Mutations in a minibinder designed against 7-cyano-7-deazaguanine reductase

The target is an NADPH-dependent 7-cyano-7-deazaguanine reductase from the Bacteroidota/Chlorobiota group, an enzyme of queuosine biosynthesis. The site combines nonpolar strand residues with a helical face and charged loops. All structures and binding effects described here are computed, not measured.

Target sequence: MDLKSNIVDPYIGQTAEGKKIEFESTDSIEKGELKVFKFNSINQYIKIHTKEFIAVCPFSGLPDVAKIKIEYYPEGKVALELKSLKYYLISFKNVGIYQEEVTKRIHNDLKEILKTKKIRITSKYNVRGGLYTTCIEGKL

Starting binder, 67 residues: VDYFSDRSFTAEQLRKLGPYFDPRVREVAEQMVENAEEMTLLAVLVFVERYSKNPALARRAVERILQ

Computed backbone of the complex, before any changes:
């Protein structure tokens, strides 16, 4: 048995209990809806916290509910426009994506538009099989 | 429904919605309640839309609870 064959591809052929559950690809994430506004302070610590996050587990097809925390310093002299951020986060609701990849994706997308290296994303997911998962991407 | 609403459902309200959910998703909701995790309006609407056998009927039940 090839040891590499034990590596699970999280997006191939997974179904919940023998039923195929359809979900959207990560291309459905509305990165283009993100907006920023000019903000002239590189020293302000900005924290945004929401409990309104949901996506689809690609393995089980079950919902993954999470709290998302976004922390950054506006070194790019822009700040997040909150209405657009909400729509961006809602765009995950039908997307098949693992908890770890959600956190990485949000970090990458926000880092790009905020033009800052000082950004950290924390996600805390609902219980799954008695386990609680916290994912953290990025540094302040 | 307004996705900007900062509403959460009580354990009692979620138990009223449980029969409308797919059994496995009902278990997810029950575990969240048992662990004092909040079930937001966004999550409930997704449960209704993706994870119920009769989304229209489930949505009416949600609307009745929110009156």
């Amino acid at each position: 048995m090839d040891l590499k064959s034990n590596i699970v591809d999280p997006y191939i052929g997974q179904t919940a209990e023998g039923k195929k559950i359809e979900f959207e690809s990560t291309d459905s994430i509305e990165k283009g809806e993100l907006k920023v506004f000019k903000f002239n302070s590189i020293n302000q610590y900005i924290k945004i916290h929401t409990k309104e996050f949901i996506a689809v587990c690609p393995f089980s097809g079950l919902p993954d509910v999470a709290k998302i925390k976004i922390e950054y310093y506006p070194e790019g002299k822009v700040a997040l426009e909150l209405k657009s951020l909400k729509y961006y986060l809602i765009s995950f609701k039908n997307v098949g994506i693992y908890q770890e990849e959600v956190t990485k994706r949000i970090h990458n997308d926000l880092k790009e538009i905020l033009k800052t290296k000082k950004i950290r994303i924390t996600s805390k997911y609902n219980v799954r099989g008695g386990l609680y998962t916290t994912c953290i991407e990025g540094k302040l | 429904v307004d996705y900007f609403s900062d509403r959460s459902f009580t354990a009692e309200q979620l138990r009223k919605l449980g029969p409308y959910f797919d059994p496995r998703v009902r278990e997810v909701a029950e575990q969240m309640v048992e662990n004092a995790e909040e079930m937001t309006l966004l999550a409930v609407l997704v449960f209704v839309e993706r994870y119920s056998k009769n989304p229209a009927l489930a949505r009416r039940a949600v609307e009745r609870i929110l009156q």

In the starting model, binder L42, V46 and F47, in helix 3, gather around target I54, while binder R50 and Y51 form hydrogen bonds nearby. From helix 2, binder R24 reaches target E17 and L62, and binder M32 meets target V65 and N126. Binder Y3 and F4 lie by target K86. Each mutant is built from and compared with the current lead, the best design so far, which is initially this starting binder.

The R24N mutant scores far below the starting design. Binder R24 forms a salt bridge with target E17 and rests against target L62. Asparagine is shorter and neutral, so losing that pairing is a plausible cause, but the mutant cannot be placed reliably enough to tell.

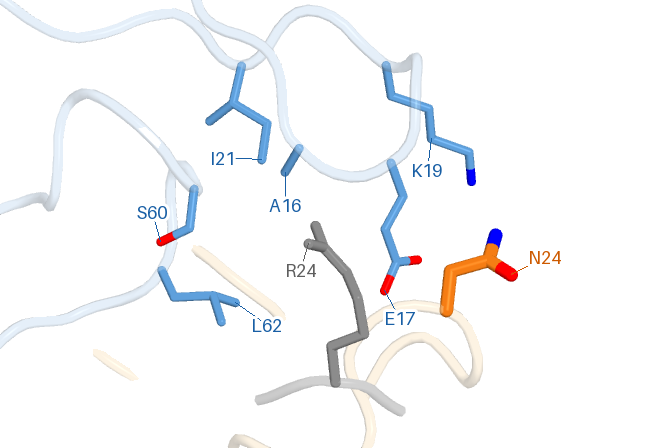
R24N overlaid on the earlier pose near target E17 and L62, with the old side chain gray, the new one orange and target residues blue. Each close-up shows one of several predicted models, with close polar atoms joined by dashes; the text counts only contacts that most of the models share.

With R24Y, M32I and V46L together, predicted affinity falls. Tyrosine removes the charge facing target E17, isoleucine puts a branched side chain by target V65, and leucine adds bulk by target I54 and K93. The binding mode is uncertain, and no single mutation can be blamed.

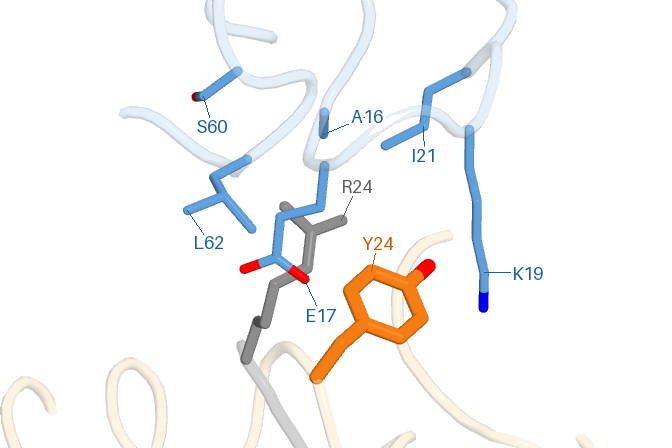
R24Y overlaid on the earlier pose near target E17, K19 and L62.

Combining Y3Q, R7F and F47Y lowers predicted affinity sharply. In the current lead, binder Y3 has a backbone hydrogen bond with target K86, binder R7 has no lasting contact, and binder F47 covers target I54 and P63. A hydroxyl may suit that nonpolar patch poorly, but there is no dependable model to test this.

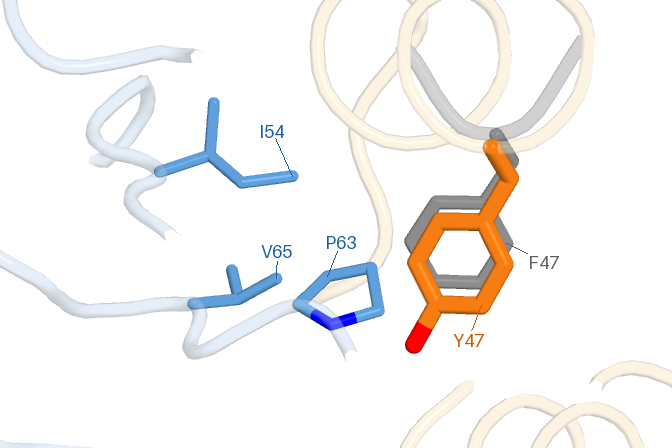
F47Y with target I54, P63 and V65.

The mutant carrying N35D, A36S and L42Y scores above the starting design and becomes the current lead. Binder position 35 exchanges its hydrogen bond to target Y132 for a backbone hydrogen bond with target K67, and the new S36 grazes target K51 and K67. At binder position 42, tyrosine keeps the contact with target E52 but reaches I90 in place of I54. Binder T40 also gains a hydrogen bond to target E52, while contacts with target N126 disappear. A broad ring plausibly helps span the gap to the target helix, although the credit belongs to the set.

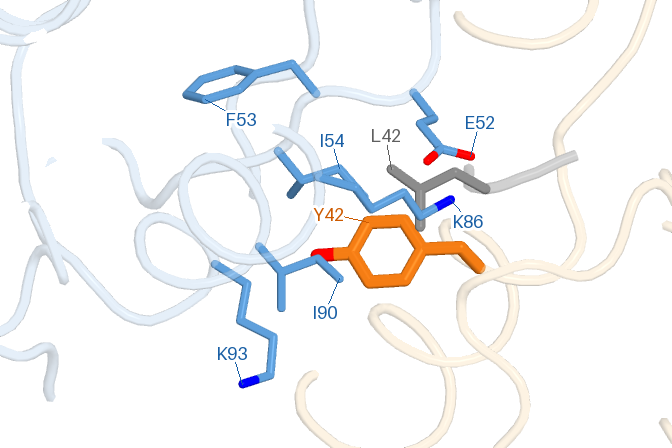
L42Y with target E52, I54, K86 and I90.

Predicted affinity drops steeply with M32Y and E49L. Binder M32 lies against target E52 and V65, where a rigid ring may fit less readily than flexible methionine. Binder E49 has no persistent target contact. The mutant's placement is unreliable, so crowding remains a conjecture.

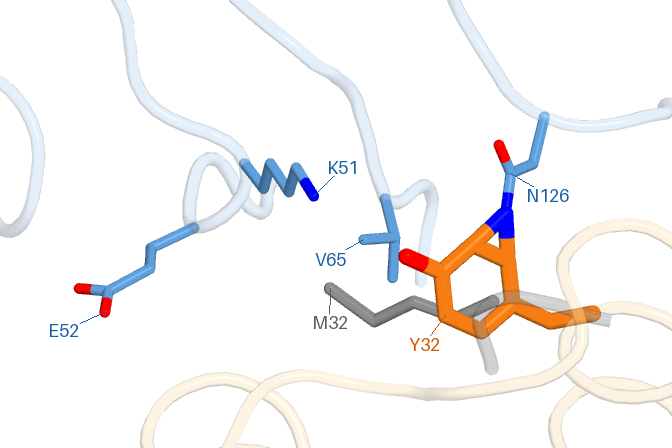
M32Y with target K51, E52, V65 and N126.

V25Y, D35N and F47Y together score far below the current lead. Binder position 25 goes from brushing target L62 to contacting K19 and I21, and position 35 loses its bond with target K67. Binder Y47 keeps the same partners, target I54, P63 and V65. The whole binder shifts, and its Y3 and F4 lose contacts with the target helix. The bulky Y25 may force this movement, but it is not tested alone.

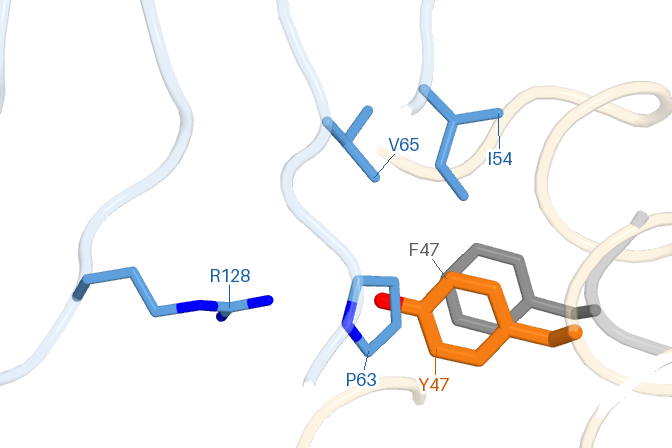
F47Y with target I54, P63, V65 and R128.

For T40S with R50Y, predicted affinity falls. Binder S40 keeps the hydrogen bond to target E52 but loses threonine's packing against it. Binder R50 hydrogen-bonds to the target's E22 backbone and N94 and touches V56, whereas tyrosine only leans on target K93 and N94. Arginine's reach and multiple hydrogen-bond donors appear better matched to this polar edge.

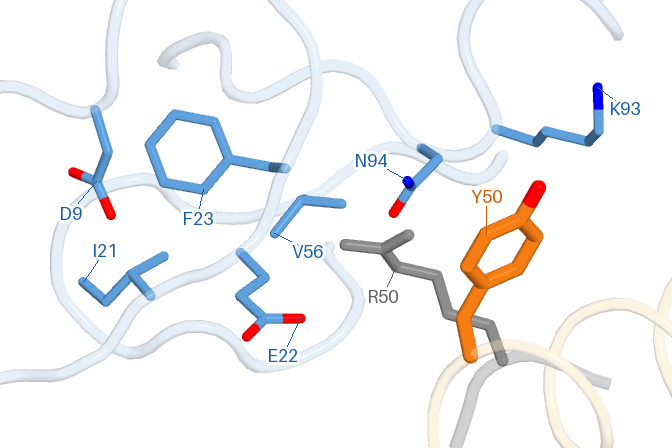
R50Y with target E22, V56, K93 and N94.

The V28A, F47W and R50L mutant scores well below the current lead. Binder A28 no longer reaches target P63, and W47, despite its size, loses target V65. Binder L50 touches target N94 but cannot make arginine's hydrogen bonds. The binder also moves, so nonpolar and polar anchoring seem to suffer together.

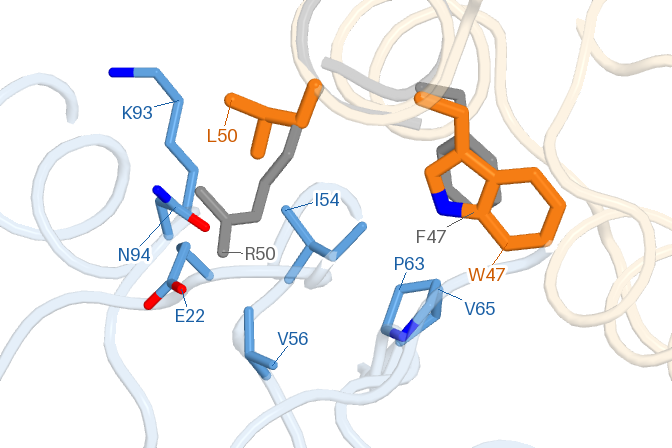
R50L and F47W with target E22, I54, P63, V65 and N94.

Pairing M32Y with V46Q produces a large fall in predicted affinity. Binder Y32 keeps target V65 and trades contact with E52 for a hydrogen bond to the K51 backbone. Binder Q46 still touches target I54 and K93, but brings a polar amide against the isoleucine, which may be costly. Both mutants containing Y32 fare badly, though each has a second mutation.

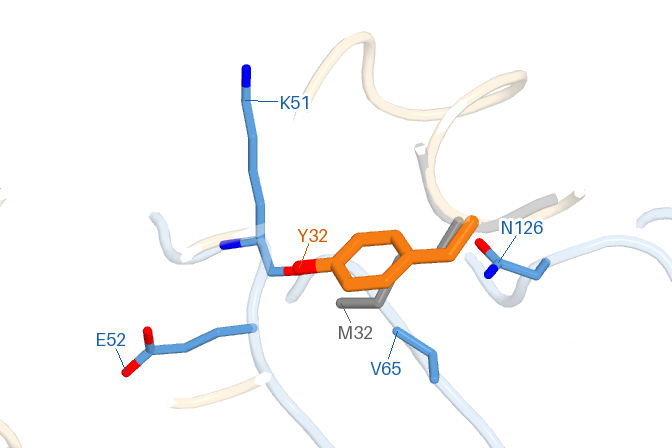
M32Y with target K51, E52, V65 and N126.

V28I alone raises predicted affinity, and this mutant becomes the current lead. The binder's valine touches target P63, while isoleucine extends to L62 and V65 as well. The added carbon probably fills space over this nonpolar strip with no polar group to bury. Here the gain can be assigned to one mutation.

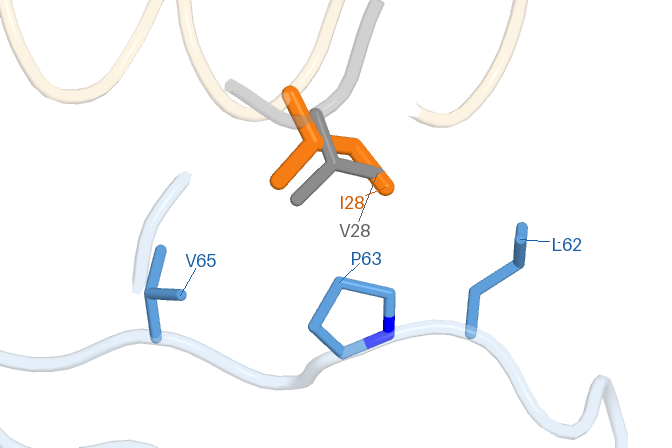
V28I with target L62, P63 and V65.

The Y3K and M32L mutant scores below the current lead. Binder K3 loses tyrosine's contact with target I90 and the backbone hydrogen bond with K86, and its positive charge may be unwelcome beside a lysine-rich helix. Binder L32 keeps target V65 but not E52, and binder I28 slips off V65.

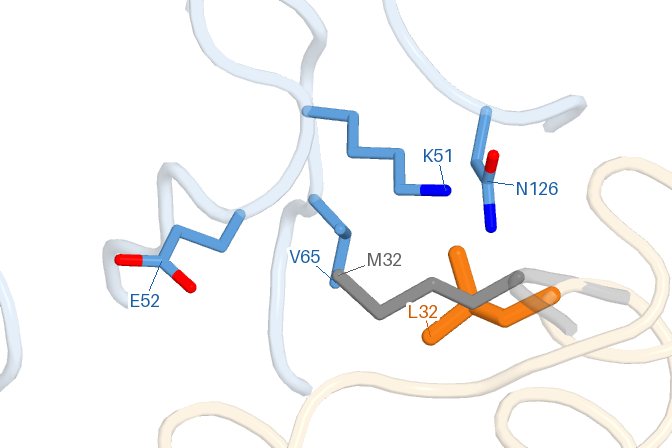
M32L with target K51, E52, V65 and N126.

With Y3W and Y42F, predicted affinity also declines. Binder W3 lies against target Y87 and I90 without the bond to K86. Binder F42, lacking the hydroxyl, keeps target I90 but meets K86 instead of E52. Binder I28 and F47 both lose target V65, and a new salt bridge from binder D35 to target K67 evidently does not compensate. Keeping both positions aromatic is not sufficient.

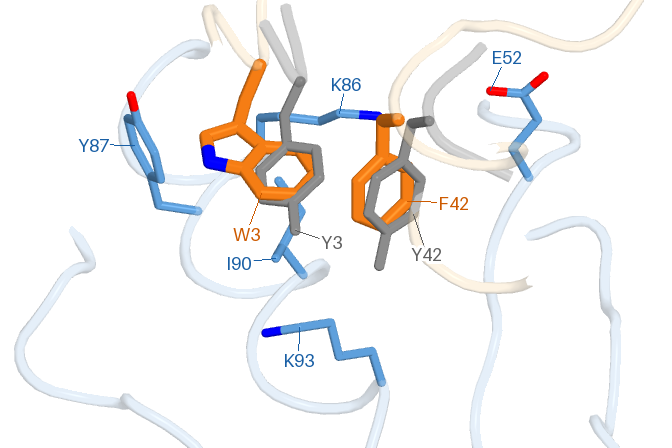
Y42F and Y3W with target E52, K86, Y87 and I90.

M32A with E34R scores above the current lead and replaces it. Binder A32 still touches target V65 but gives up E52, and binder I28 loses V65. Binder position 34 has no lasting target contact before or after. The contacts do not explain the gain; relief of crowding at position 32, or a change in the binder's charge or helix stability, could contribute.

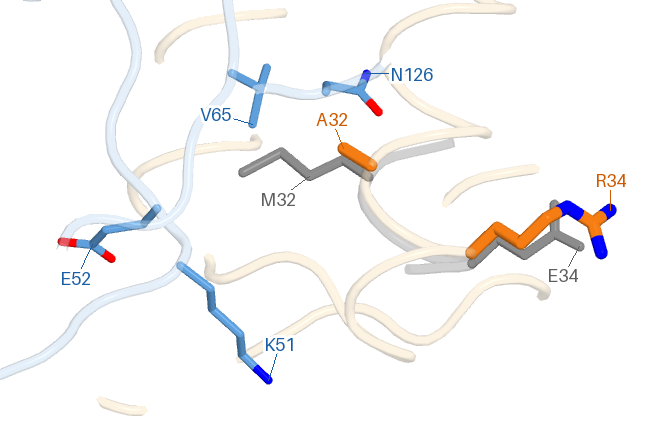
M32A and E34R with target K51, E52, V65 and N126.

Predicted affinity falls sharply for I28T with Y42V. Binder T28 keeps target P63 but loses L62, and places a hydroxyl on a nonpolar surface. Binder V42 still touches target E52 and I90, presumably over less area. Binder S36 and E38 lose contacts with target K51, suggesting that the smaller side chains loosen the wider fit.

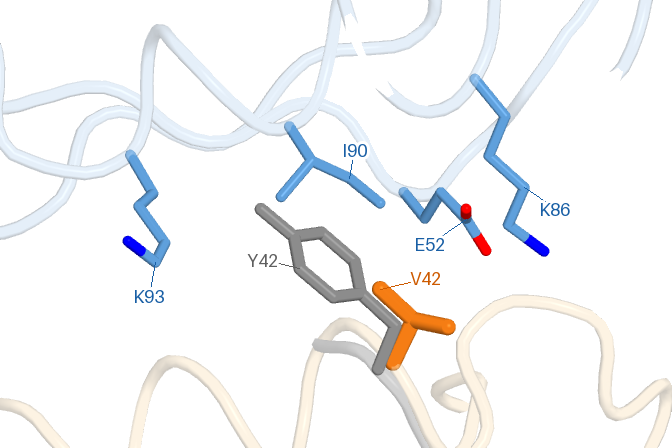
Y42V with target E52, K86, I90 and K93.

The Y42S and Y51F mutant scores far below the current lead. Binder S42 makes a hydrogen bond to target K86 but abandons E52 and I90. Binder F51 retains target L62 and P63 and adds V56. The backbone hydrogen bonds of binder Y3 and D35 are lost. Removing the ring at position 42 probably leaves a gap that the new bond cannot offset.

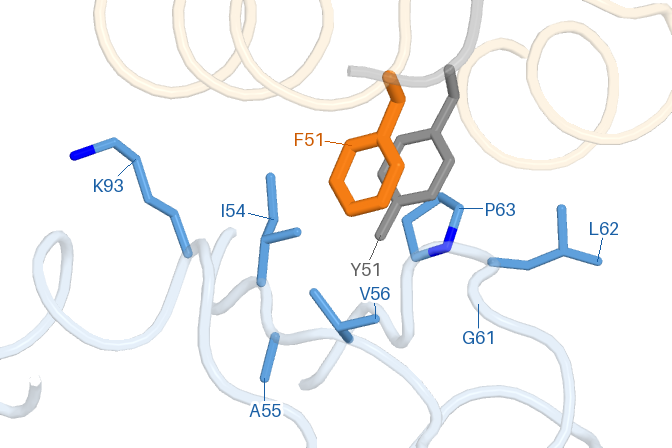
Y51F with target V56, G61, L62 and P63.

Together, A32S, V46L and Y51F cause a large drop in predicted affinity. Binder S32 keeps target V65 and adds a hydrogen bond to N126, and L46 retains target I54 and K93. However, binder F51 loses target L62, and R50 leaves target V56. The larger leucine may displace its helix 3 neighbours, though these contact changes are modest for so large a fall.

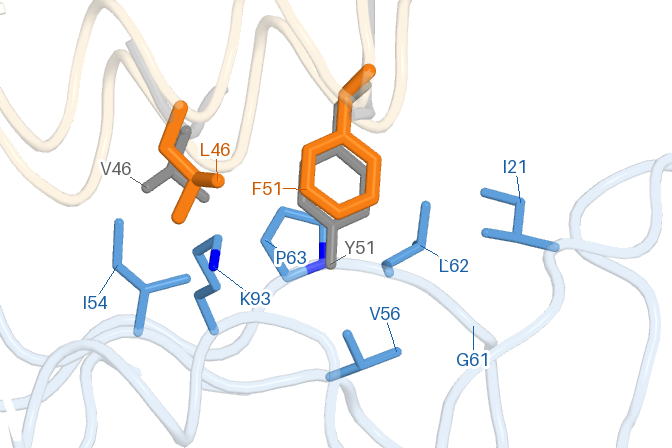
Y51F and V46L with target I54, V56, L62, P63 and K93.

Y42L with Y51F likewise scores far below the current lead. Binder L42 keeps target I90 but swaps E52 for K86, and F51 touches target V56, L62 and P63. Binder Y3 and F4 lose contacts along the target helix, hinting that Y42 helps seat that loop. Each mutant with Y51F falls steeply, so the hydroxyl may matter, but the mutation is never isolated.

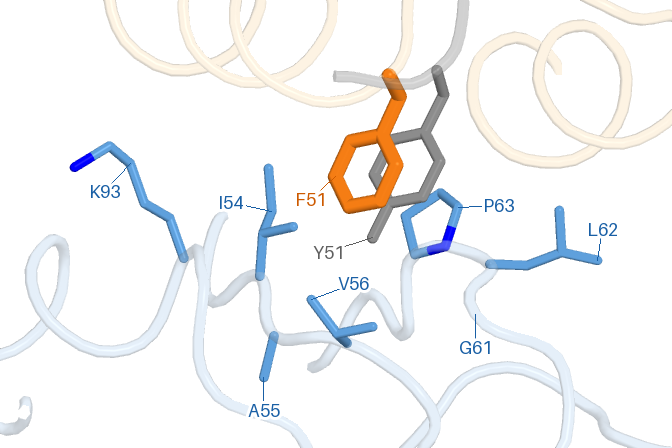
Y51F with target I54, V56, L62 and P63.

V25L by itself lowers predicted affinity greatly. The binder's valine only skims target L62, while leucine sits against P63. The added contact does not explain the loss. Since the V25Y mutant also fares badly, larger side chains here may disturb the binder's own packing or its seating on the target.

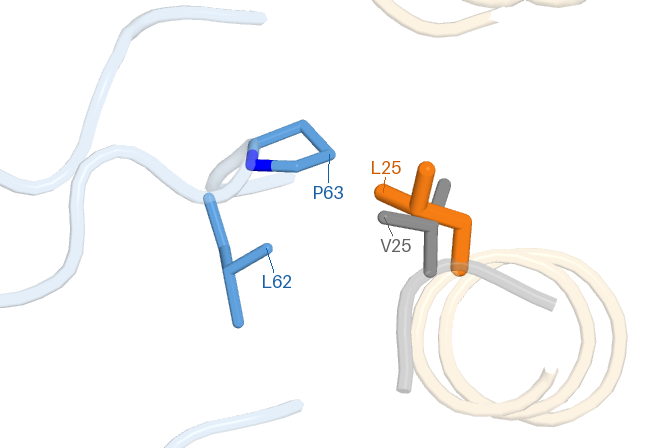
V25L with target L62 and P63.

The best design overall is the lead that emerges from M32A and E34R, and it also carries V28I, N35D, A36S and L42Y. It scores far above the starting binder, and its interface is predicted with confidence.

Final binder: VDYFSDRSFTAEQLRKLGPYFDPRVREIAEQAVRDSEEMTLYAVLVFVERYSKNPALARRAVERILQ

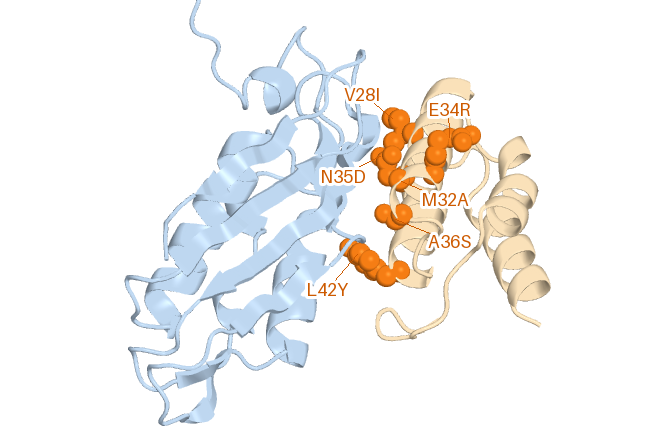
The final complex, with the target pale blue, the binder pale orange and side chains that differ from the start as orange spheres.

The predictions favor close nonpolar coverage of target I54, L62, P63 and V65. On the binder, this means isoleucine at 28, the only gain traced to a single mutation, with alanine at 32, valine at 46, phenylalanine at 47 and tyrosine at 51. Binder Y42 spans target E52 and I90, while Y3 and F4 cover the target helix around K86.

Around this core, the models favor polar partners: binder R50 for the target's E22 backbone and N94, T40 for target E52, S36 and E38 for target K51, and D35 for target K67. Both mutants replacing binder R24 score lower, although in the final model it lacks the E17 salt bridge and lies near the like-charged target R128, leaving its role uncertain.

The predictions disfavor extra bulk at binder position 25 and, on the evidence of combined mutations, large side chains at 32, small or polar ones at 28, and replacements for Y3, Y42, V46, F47, R50 or Y51. An added hydrogen bond or salt bridge is not expected to help when it comes at the expense of the surrounding fit.